User: The target is a STAS/SEC14 domain-containing protein from Cytophagales: MEVVLTVGQSQTLWDAENKIIKLYFAGDMTDDAYKEFWTKTIDYGEKLQVNRIIIDQRDIGNVSFNARGWVVINAFPRIKRVLPNNIVAGVLGSNKIVQKTGMQYLLKAFKTLTGYKVEIFATQEEAIAFICSSNKPVQVPA

The starting binder is a nanobody: QVQLQESGGGLVQAGGSLRLSCAASGSSVSMDLAGWYRQAPGKQREFVAISFGGYSRYAGSVKGRFTISRDNAKNTVYLQMNSLEPEDTAVYYCNVIDEEDDYWGQGTQVTVSA

Predicted complex (target, then binder):
Amino acid sequence: MEVVLTVGQSQTLWDAENKIIKLYFAGDMTDDAYKEFWTKTIDYGEKLQVNRIIIDQRDIGNVSFNARGWVVINAFPRIKRVLPNNIVAGVLGSNKIVQKTGMQYLLKAFKTLTGYKVEIFATQEEAIAFICSSNKPVQVPA
Amino acid sequence: QVQLQESGGGLVQAGGSLRLSCAASGSSVSMDLAGWYRQAPGKQREFVAISFGGYSRYAGSVKGRFTISRDNAKNTVYLQMNSLEPEDTAVYYCNVIDEEDDYWGQGTQVTVSA
């Protein structure tokens, strides 16, 4: 995968073969950094009309409750509005890791607000296999 | 165990106002991620409003007329509904998500007459 955005220790990666955008979260993130990371990642996904997402929060540090609230209220509805309606997402980790990192709210909110397919996988390879079997990649306009 | 109870529904004429309440009972529950949904007869349940942290978002059809708010001391979330229209007629459900689970109330009927 190619790194296309870096904010602090966090990175957005692009898998051009499978047309997957990956959000890799790492370290503590200030409110501004967390909002910037989501905003710019969605900008990149909108430009490419991405419908395949991997979320990796296994290395995330502290993120404030207000920053998480901002994402639920602003970023998730924007994803539904500006990206294709057939998004499939894979989350790397386990239910215990999601709970440990305090990200359970985000996962539940995403499912409730969007209704998209989201599953948790132990490995990136499993997530890619699920995603690629679940929808067709978006065709980029010529 | 958490139980959610909606109240404040009823019959109102178009242009009127109602305030819905959703109170949580039982063990301590966080009302920090709370929302309102509605279902008209023969239709799917649809999003109305959501609150998380200091932020809120509304469905386009209710923006500017409805306000979600929260009273943490009373463990209650509210939906203030102004300028009601007959199209707002539905059963309104409160939803709360915490670290343990995704909770739903049983609903309260709102009927707006022309």

Where does it sit?

Model: It sits on a helical, largely hydrophobic face. Its CDR2 covers target F65, G69, V72 and I73, its CDR3 meets target Q104, Y105 and K108, and its CDR1 touches both patches. Framework Y37 and F47 rest on target T112 and L113. Numbering is sequential along each chain, not by an antibody scheme. All structures and outcomes here are computed, with no experiment to confirm them.

User: Taking this nanobody as the template, is the interaction likely to be reinforced by F52→L + D101→P?

Model: No, it is predicted to be undermined. In CDR2, F52 lies against target F65, R68, G69, V72 and I73, while D101 in CDR3 only grazes target K108. The variant cannot be placed reliably. Losing the ring or constraining the loop with proline could each be responsible.

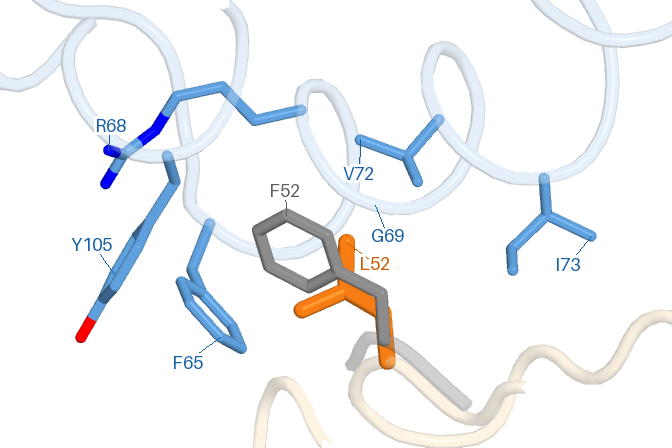
F52→L is overlaid on the template's pose, with the old side chain gray, the new one orange, and target residues including F65, V72 and I73 blue. These views use one predicted model apiece and draw its polar contacts as dashes; the discussion ignores those that don't recur across predictions.

User: Does the nanobody bind better with R57→H?

Model: No, predicted binding is worse. R57 in CDR2 rests on target I73 and P77. Histidine may be too short to do the same, though the variant's pose is uncertain.

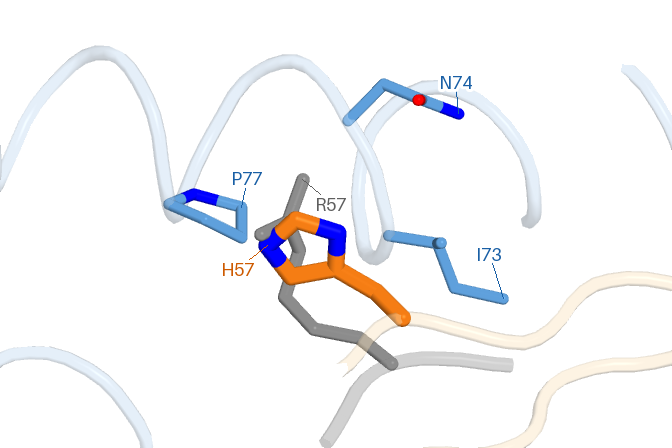
R57→H appears beside target I73, N74 and P77.

User: Does binding survive D102→R intact?

Model: Yes, and it is predicted to improve, so this becomes the template. The CDR3 aspartate only brushes target K108 and T112, whereas arginine settles against T112, perhaps thanks to its length. Binder I97 moves from target K108 to L113, and binder L33 and E99 gain packing with target V72 and Q104, respectively. Binder F52 lets go of target R68, and binder R57 of target I73.

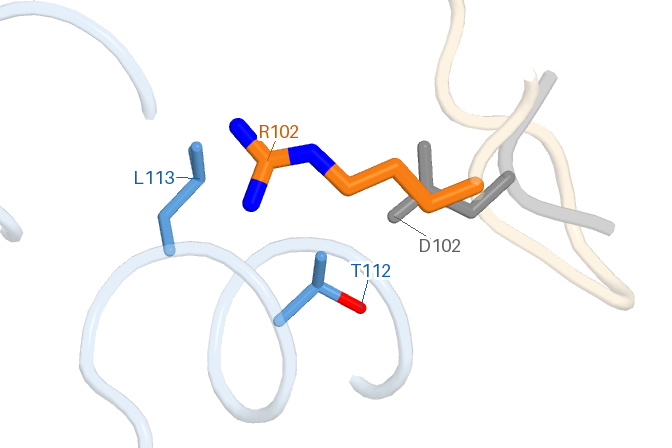
D102→R is shown near target T112 and L113, with the old binder laid onto the new pose.

User: Is F52→K likely to reinforce the interaction?

Model: No, it is predicted to undermine it severely. The ring covers target F65, G69, V72 and I73, and no dependable pose emerges with lysine. Burying a charge on that nonpolar patch is probably costly.

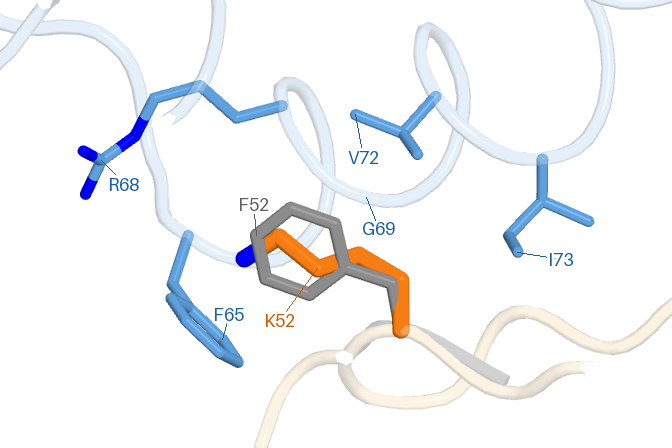
F52→K is overlaid on the template's pose among target F65, R68, G69, V72 and I73.

User: Does it bind better with G53→A?

Model: No, about the same in the prediction, so the template keeps glycine. This CDR2 position goes from skimming target F65 and N66 to resting on F65, apparently too small a gain to matter alone.

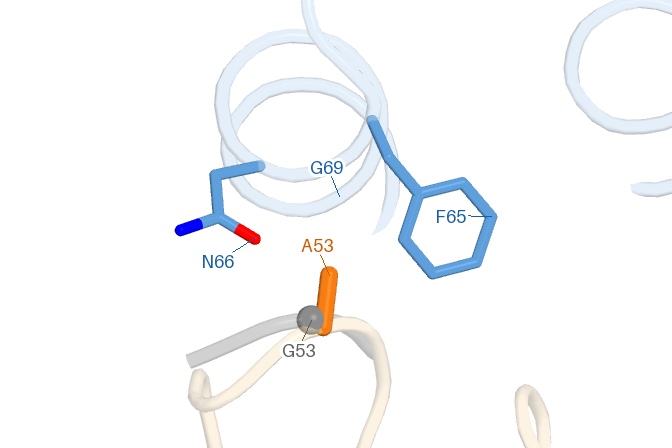
G53→A appears with target F65, N66 and G69.

User: Does binding hold up with L33→I?

Model: No, it is expected to weaken sharply. L33 in CDR1 touches target V72, Y105 and A109, and its backbone hydrogen-bonds to Y105. The variant has no trustworthy pose. Isoleucine is similarly hydrophobic but branches nearer the backbone, which suggests that shape matters here.

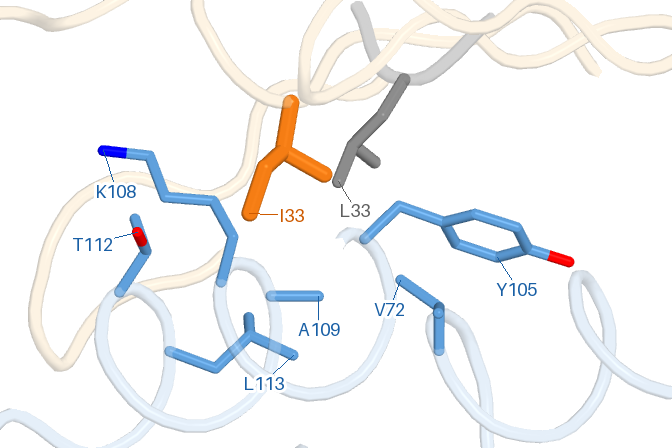
L33→I is shown among target residues including V72, Y105 and A109.

User: Is the interaction likely to be reinforced by I50→M?

Model: Yes, it is predicted to be reinforced, and M50 joins R102 in the template. This CDR2 position meets target I73 and L113 both before and after, so the contacts don't explain the gain. Flexible, unbranched methionine may fit between them more comfortably.

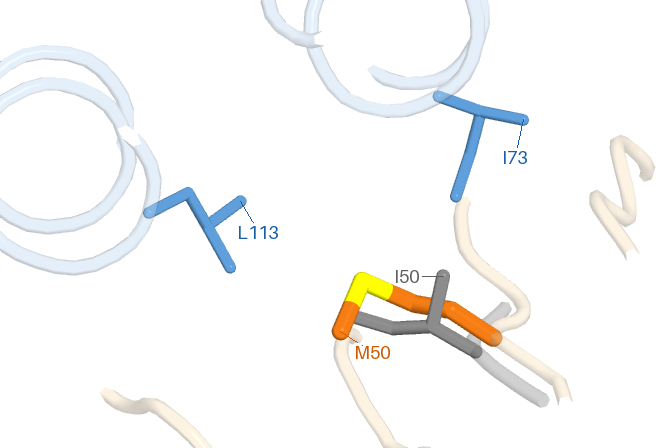
I50→M appears with target I73 and L113.

User: Does the nanobody bind better with R102→N?

Model: No, computed binding is far worse. Asparagine replaces arginine's packing on target T112 with a hydrogen bond. Binder I97 leaves target L113 for K108 and A109, and the backbone of binder D98 bonds to target K108. The new bonds apparently cannot replace the arrangement that arginine supports.

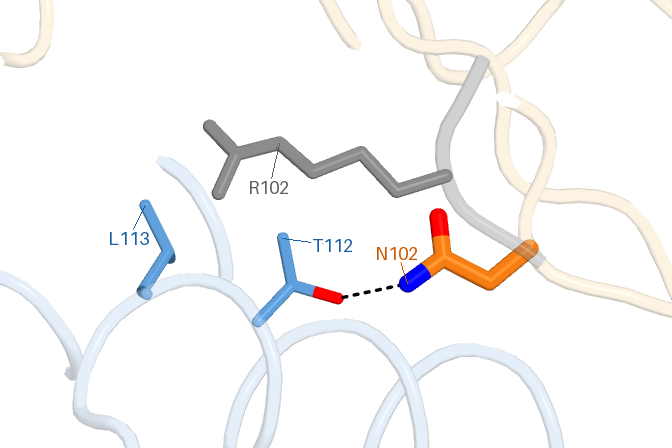
R102→N is shown beside target T112 and L113.

User: Does binding survive L33→Y intact?

Model: No, it is predicted to weaken greatly. Leucine sits against target V72 and Y105, while the tyrosine variant cannot be placed with confidence. Its ring may be too bulky. Together with the isoleucine trial, this suggests a space closely matched to leucine.

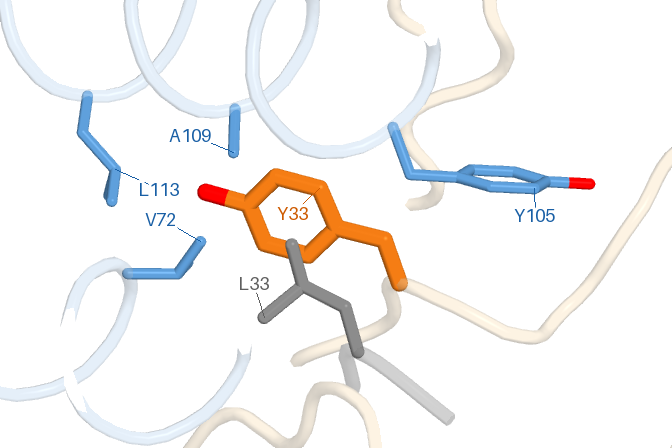
L33→Y appears among target V72, Y105, A109 and L113.

User: Is V29→I likely to reinforce the interaction?

Model: No, the prediction leaves it much as is, and the template keeps valine. Neither residue makes lasting contact with the target from this CDR1 position, so the extra carbon probably has nothing to act on.

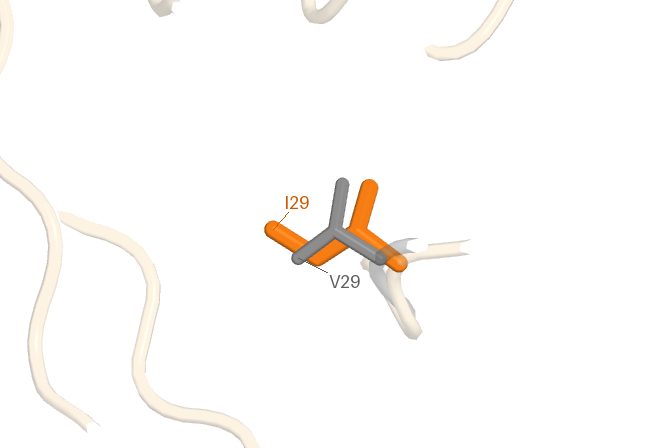
V29→I is shown with no target residue close enough to draw.

User: Does it bind better with G53→A + G54→I?

Model: Yes, predicted binding is better, and both mutations join M50 and R102 in the template. In CDR2, G53 only skims target F65, N66 and G69, and G54 has no stable contact. Now A53 rests on target F65 and N66, and I54 on N66 too. Alanine alone makes little difference on an earlier template, which points to isoleucine or the pairing. Replacing glycines may also steady the loop.

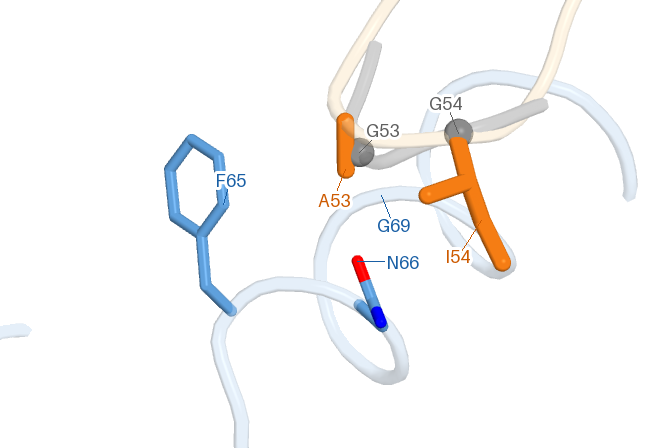
G53→A + G54→I appears beside target F65, N66 and G69.

User: Does binding come through F52→W intact?

Model: No, modelled binding drops steeply. Tryptophan keeps phenylalanine's contacts with target F65, G69, V72, I73 and Y105, adds R68, and hydrogen-bonds to the F65 backbone. Binder D32 also gains target Y105. These contacts don't account for the loss, though the larger ring may strain the fit.

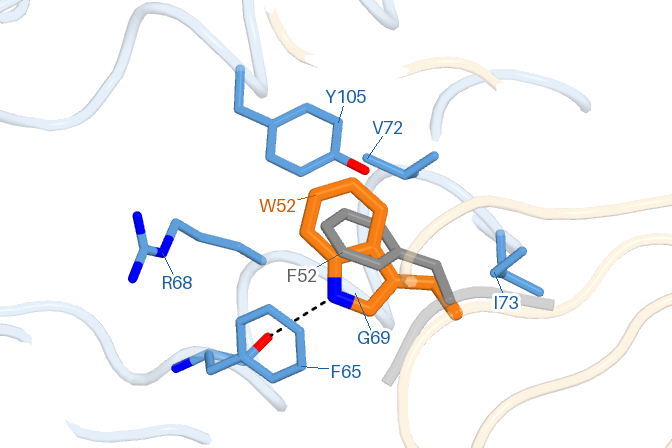
F52→W is shown among target F65, R68, G69, V72, I73 and Y105.

User: Is the interaction likely to be reinforced by D98→P + E99→V?

Model: No, it is expected to be badly undermined. In CDR3, D98 lightly touches target Y105 and K108, and E99 lies against target Q104 and Y105. The variant's pose is unresolved. Proline may distort the loop, or losing acidic groups near target K108 may hurt, but the trial cannot separate the mutations.

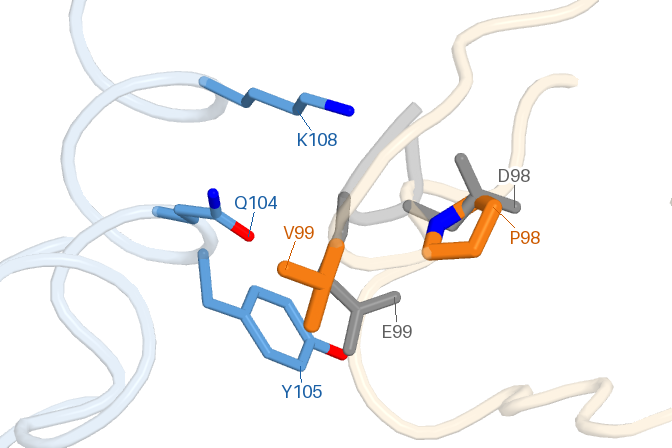
D98→P + E99→V appears with target Q104, Y105 and K108.

User: Does the nanobody bind better with I54→Y?

Model: No, far worse in the prediction. Both side chains lean on target N66, and binder E99 even gains a hydrogen bond to target Q104, so the contacts leave the drop unexplained. A compact, branched residue may suit this loop better than a large ring.

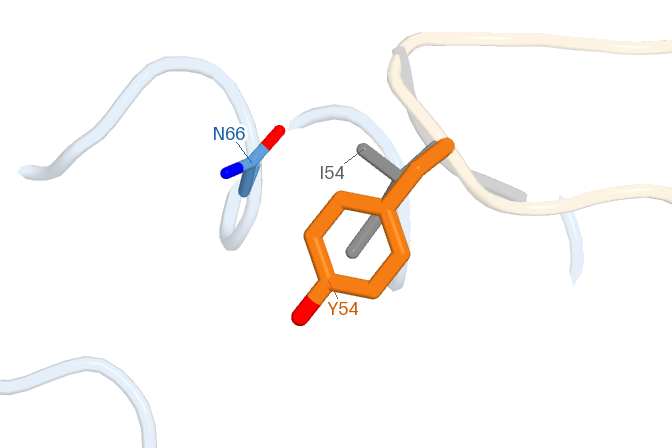
I54→Y is shown next to target N66.

User: Does binding survive S30→W + A53→V intact?

Model: No, it is predicted to weaken severely. S30 in CDR1 grazes target Y105, and A53 sits against target F65 and N66. No reliable pose emerges for the variant. Both mutations add bulk, and either could crowd the interface.

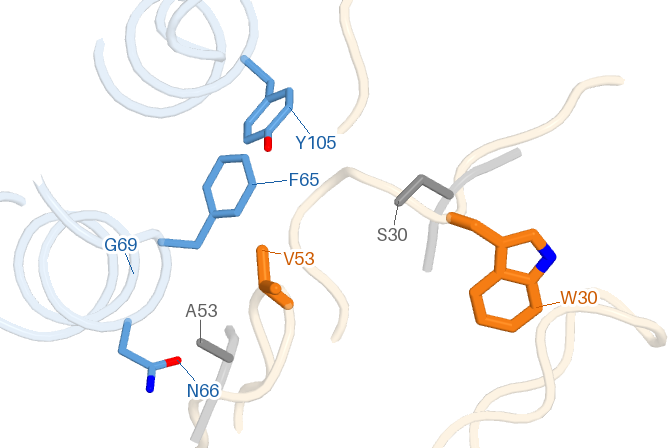
S30→W + A53→V appears with target F65, N66, G69 and Y105.

User: Is E100→Q likely to reinforce the interaction?

Model: No, it is predicted to undermine it heavily. The backbone of E100 in CDR3 hydrogen-bonds to target K108, which glutamine only brushes. Binder I97 loses target L113 and its backbone bond to target Y105. Target K108 instead meets binder I97 and the backbone of E99, while binder F52 regains target R68. Since the side chains are similar in size, the negative charge may help position CDR3.

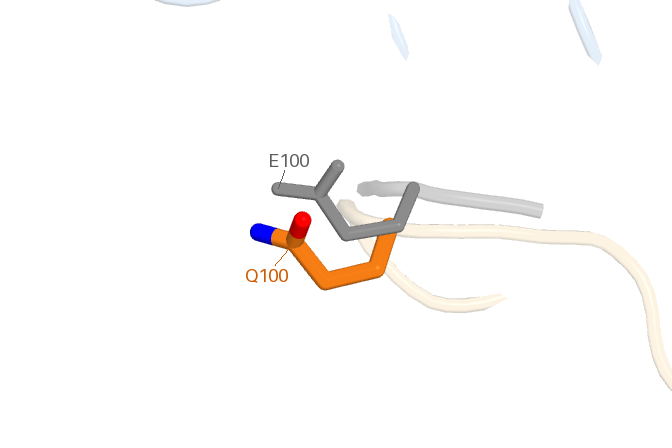
E100→Q is shown with the old binder laid onto the new pose and no target residue close enough to draw.

User: Does it bind better with R102→D?

Model: No, restoring the starting residue makes predicted binding far worse. Like asparagine, aspartate trades packing on target T112 for a hydrogen bond. Binder I97 shifts to target K108, losing L113 and its backbone bond to Y105, while binder R57 regains target I73. Because neutral asparagine also does poorly, the likely cause is losing arginine's reach or positive charge.

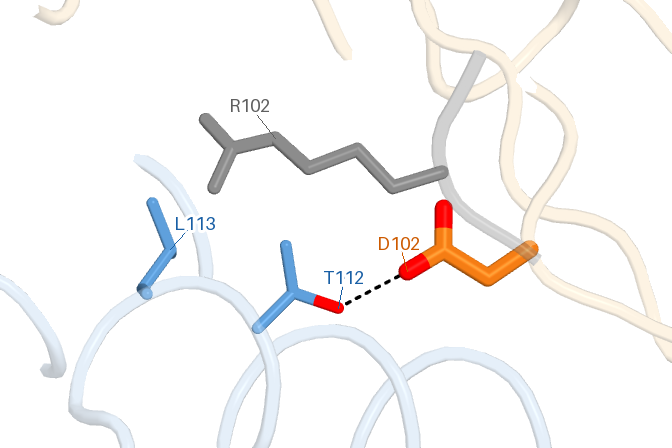
R102→D appears beside target T112 and L113.

User: Does binding hold up with L33→D + R57→Y?

Model: No, it is expected to weaken greatly. Binder L33 touches target V72 and Y105, with a backbone bond to the latter, and binder R57 rests on target P77. The variant has no dependable pose. A charge in leucine's hydrophobic space is a plausible cause, but tyrosine may contribute too.

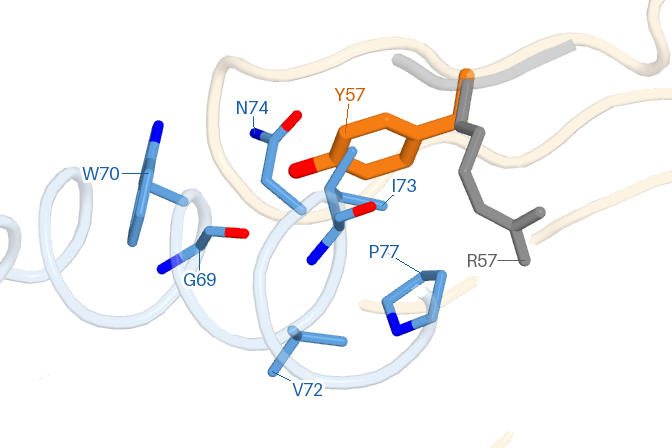
R57→Y is overlaid on the template's pose near target residues including I73, N74 and P77.

User: Which design is best overall?

Model: It is the template carrying I50→M + G53→A + G54→I + D102→R: QVQLQESGGGLVQAGGSLRLSCAASGSSVSMDLAGWYRQAPGKQREFVAMSFAIYSRYAGSVKGRFTISRDNAKNTVYLQMNSLEPEDTAVYYCNVIDEEDRYWGQGTQVTVSA

It is predicted to bind far better than the starting nanobody, with moderate confidence in the modelled interface.

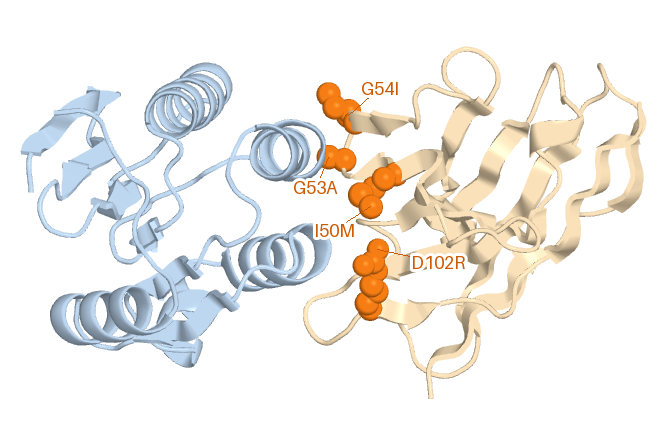
The final complex shows the target in pale blue and the binder in pale orange, with side chains that differ from the start as orange spheres.

User: What does this target want from a binder?

Model: The predictions favor closely fitted hydrophobic side chains on its helices. Binder position 52 suits phenylalanine, over target F65, G69, V72 and I73. Position 33 suits leucine, against target V72 and Y105, and position 50 suits methionine, against target I73 and L113. Binder A53 and I54 together extend the coverage around target N66, and the long R57 reaches target P77. Binder Y55 also lies across this helix and bonds to target K35, though no trial tests it.

In CDR3, they favor arginine at 102, against target T112, and glutamate at 100, by target K108. Replacing either comes with binder I97 slipping off target L113, so that contact looks worth preserving.

They disfavor a smaller, larger or charged residue at binder position 52, a different shape at 33, tyrosine at 54, histidine at 57 and short polar residues at 102. Extra hydrogen bonds are a poor guide here, since several variants gain one while their predicted binding falls sharply.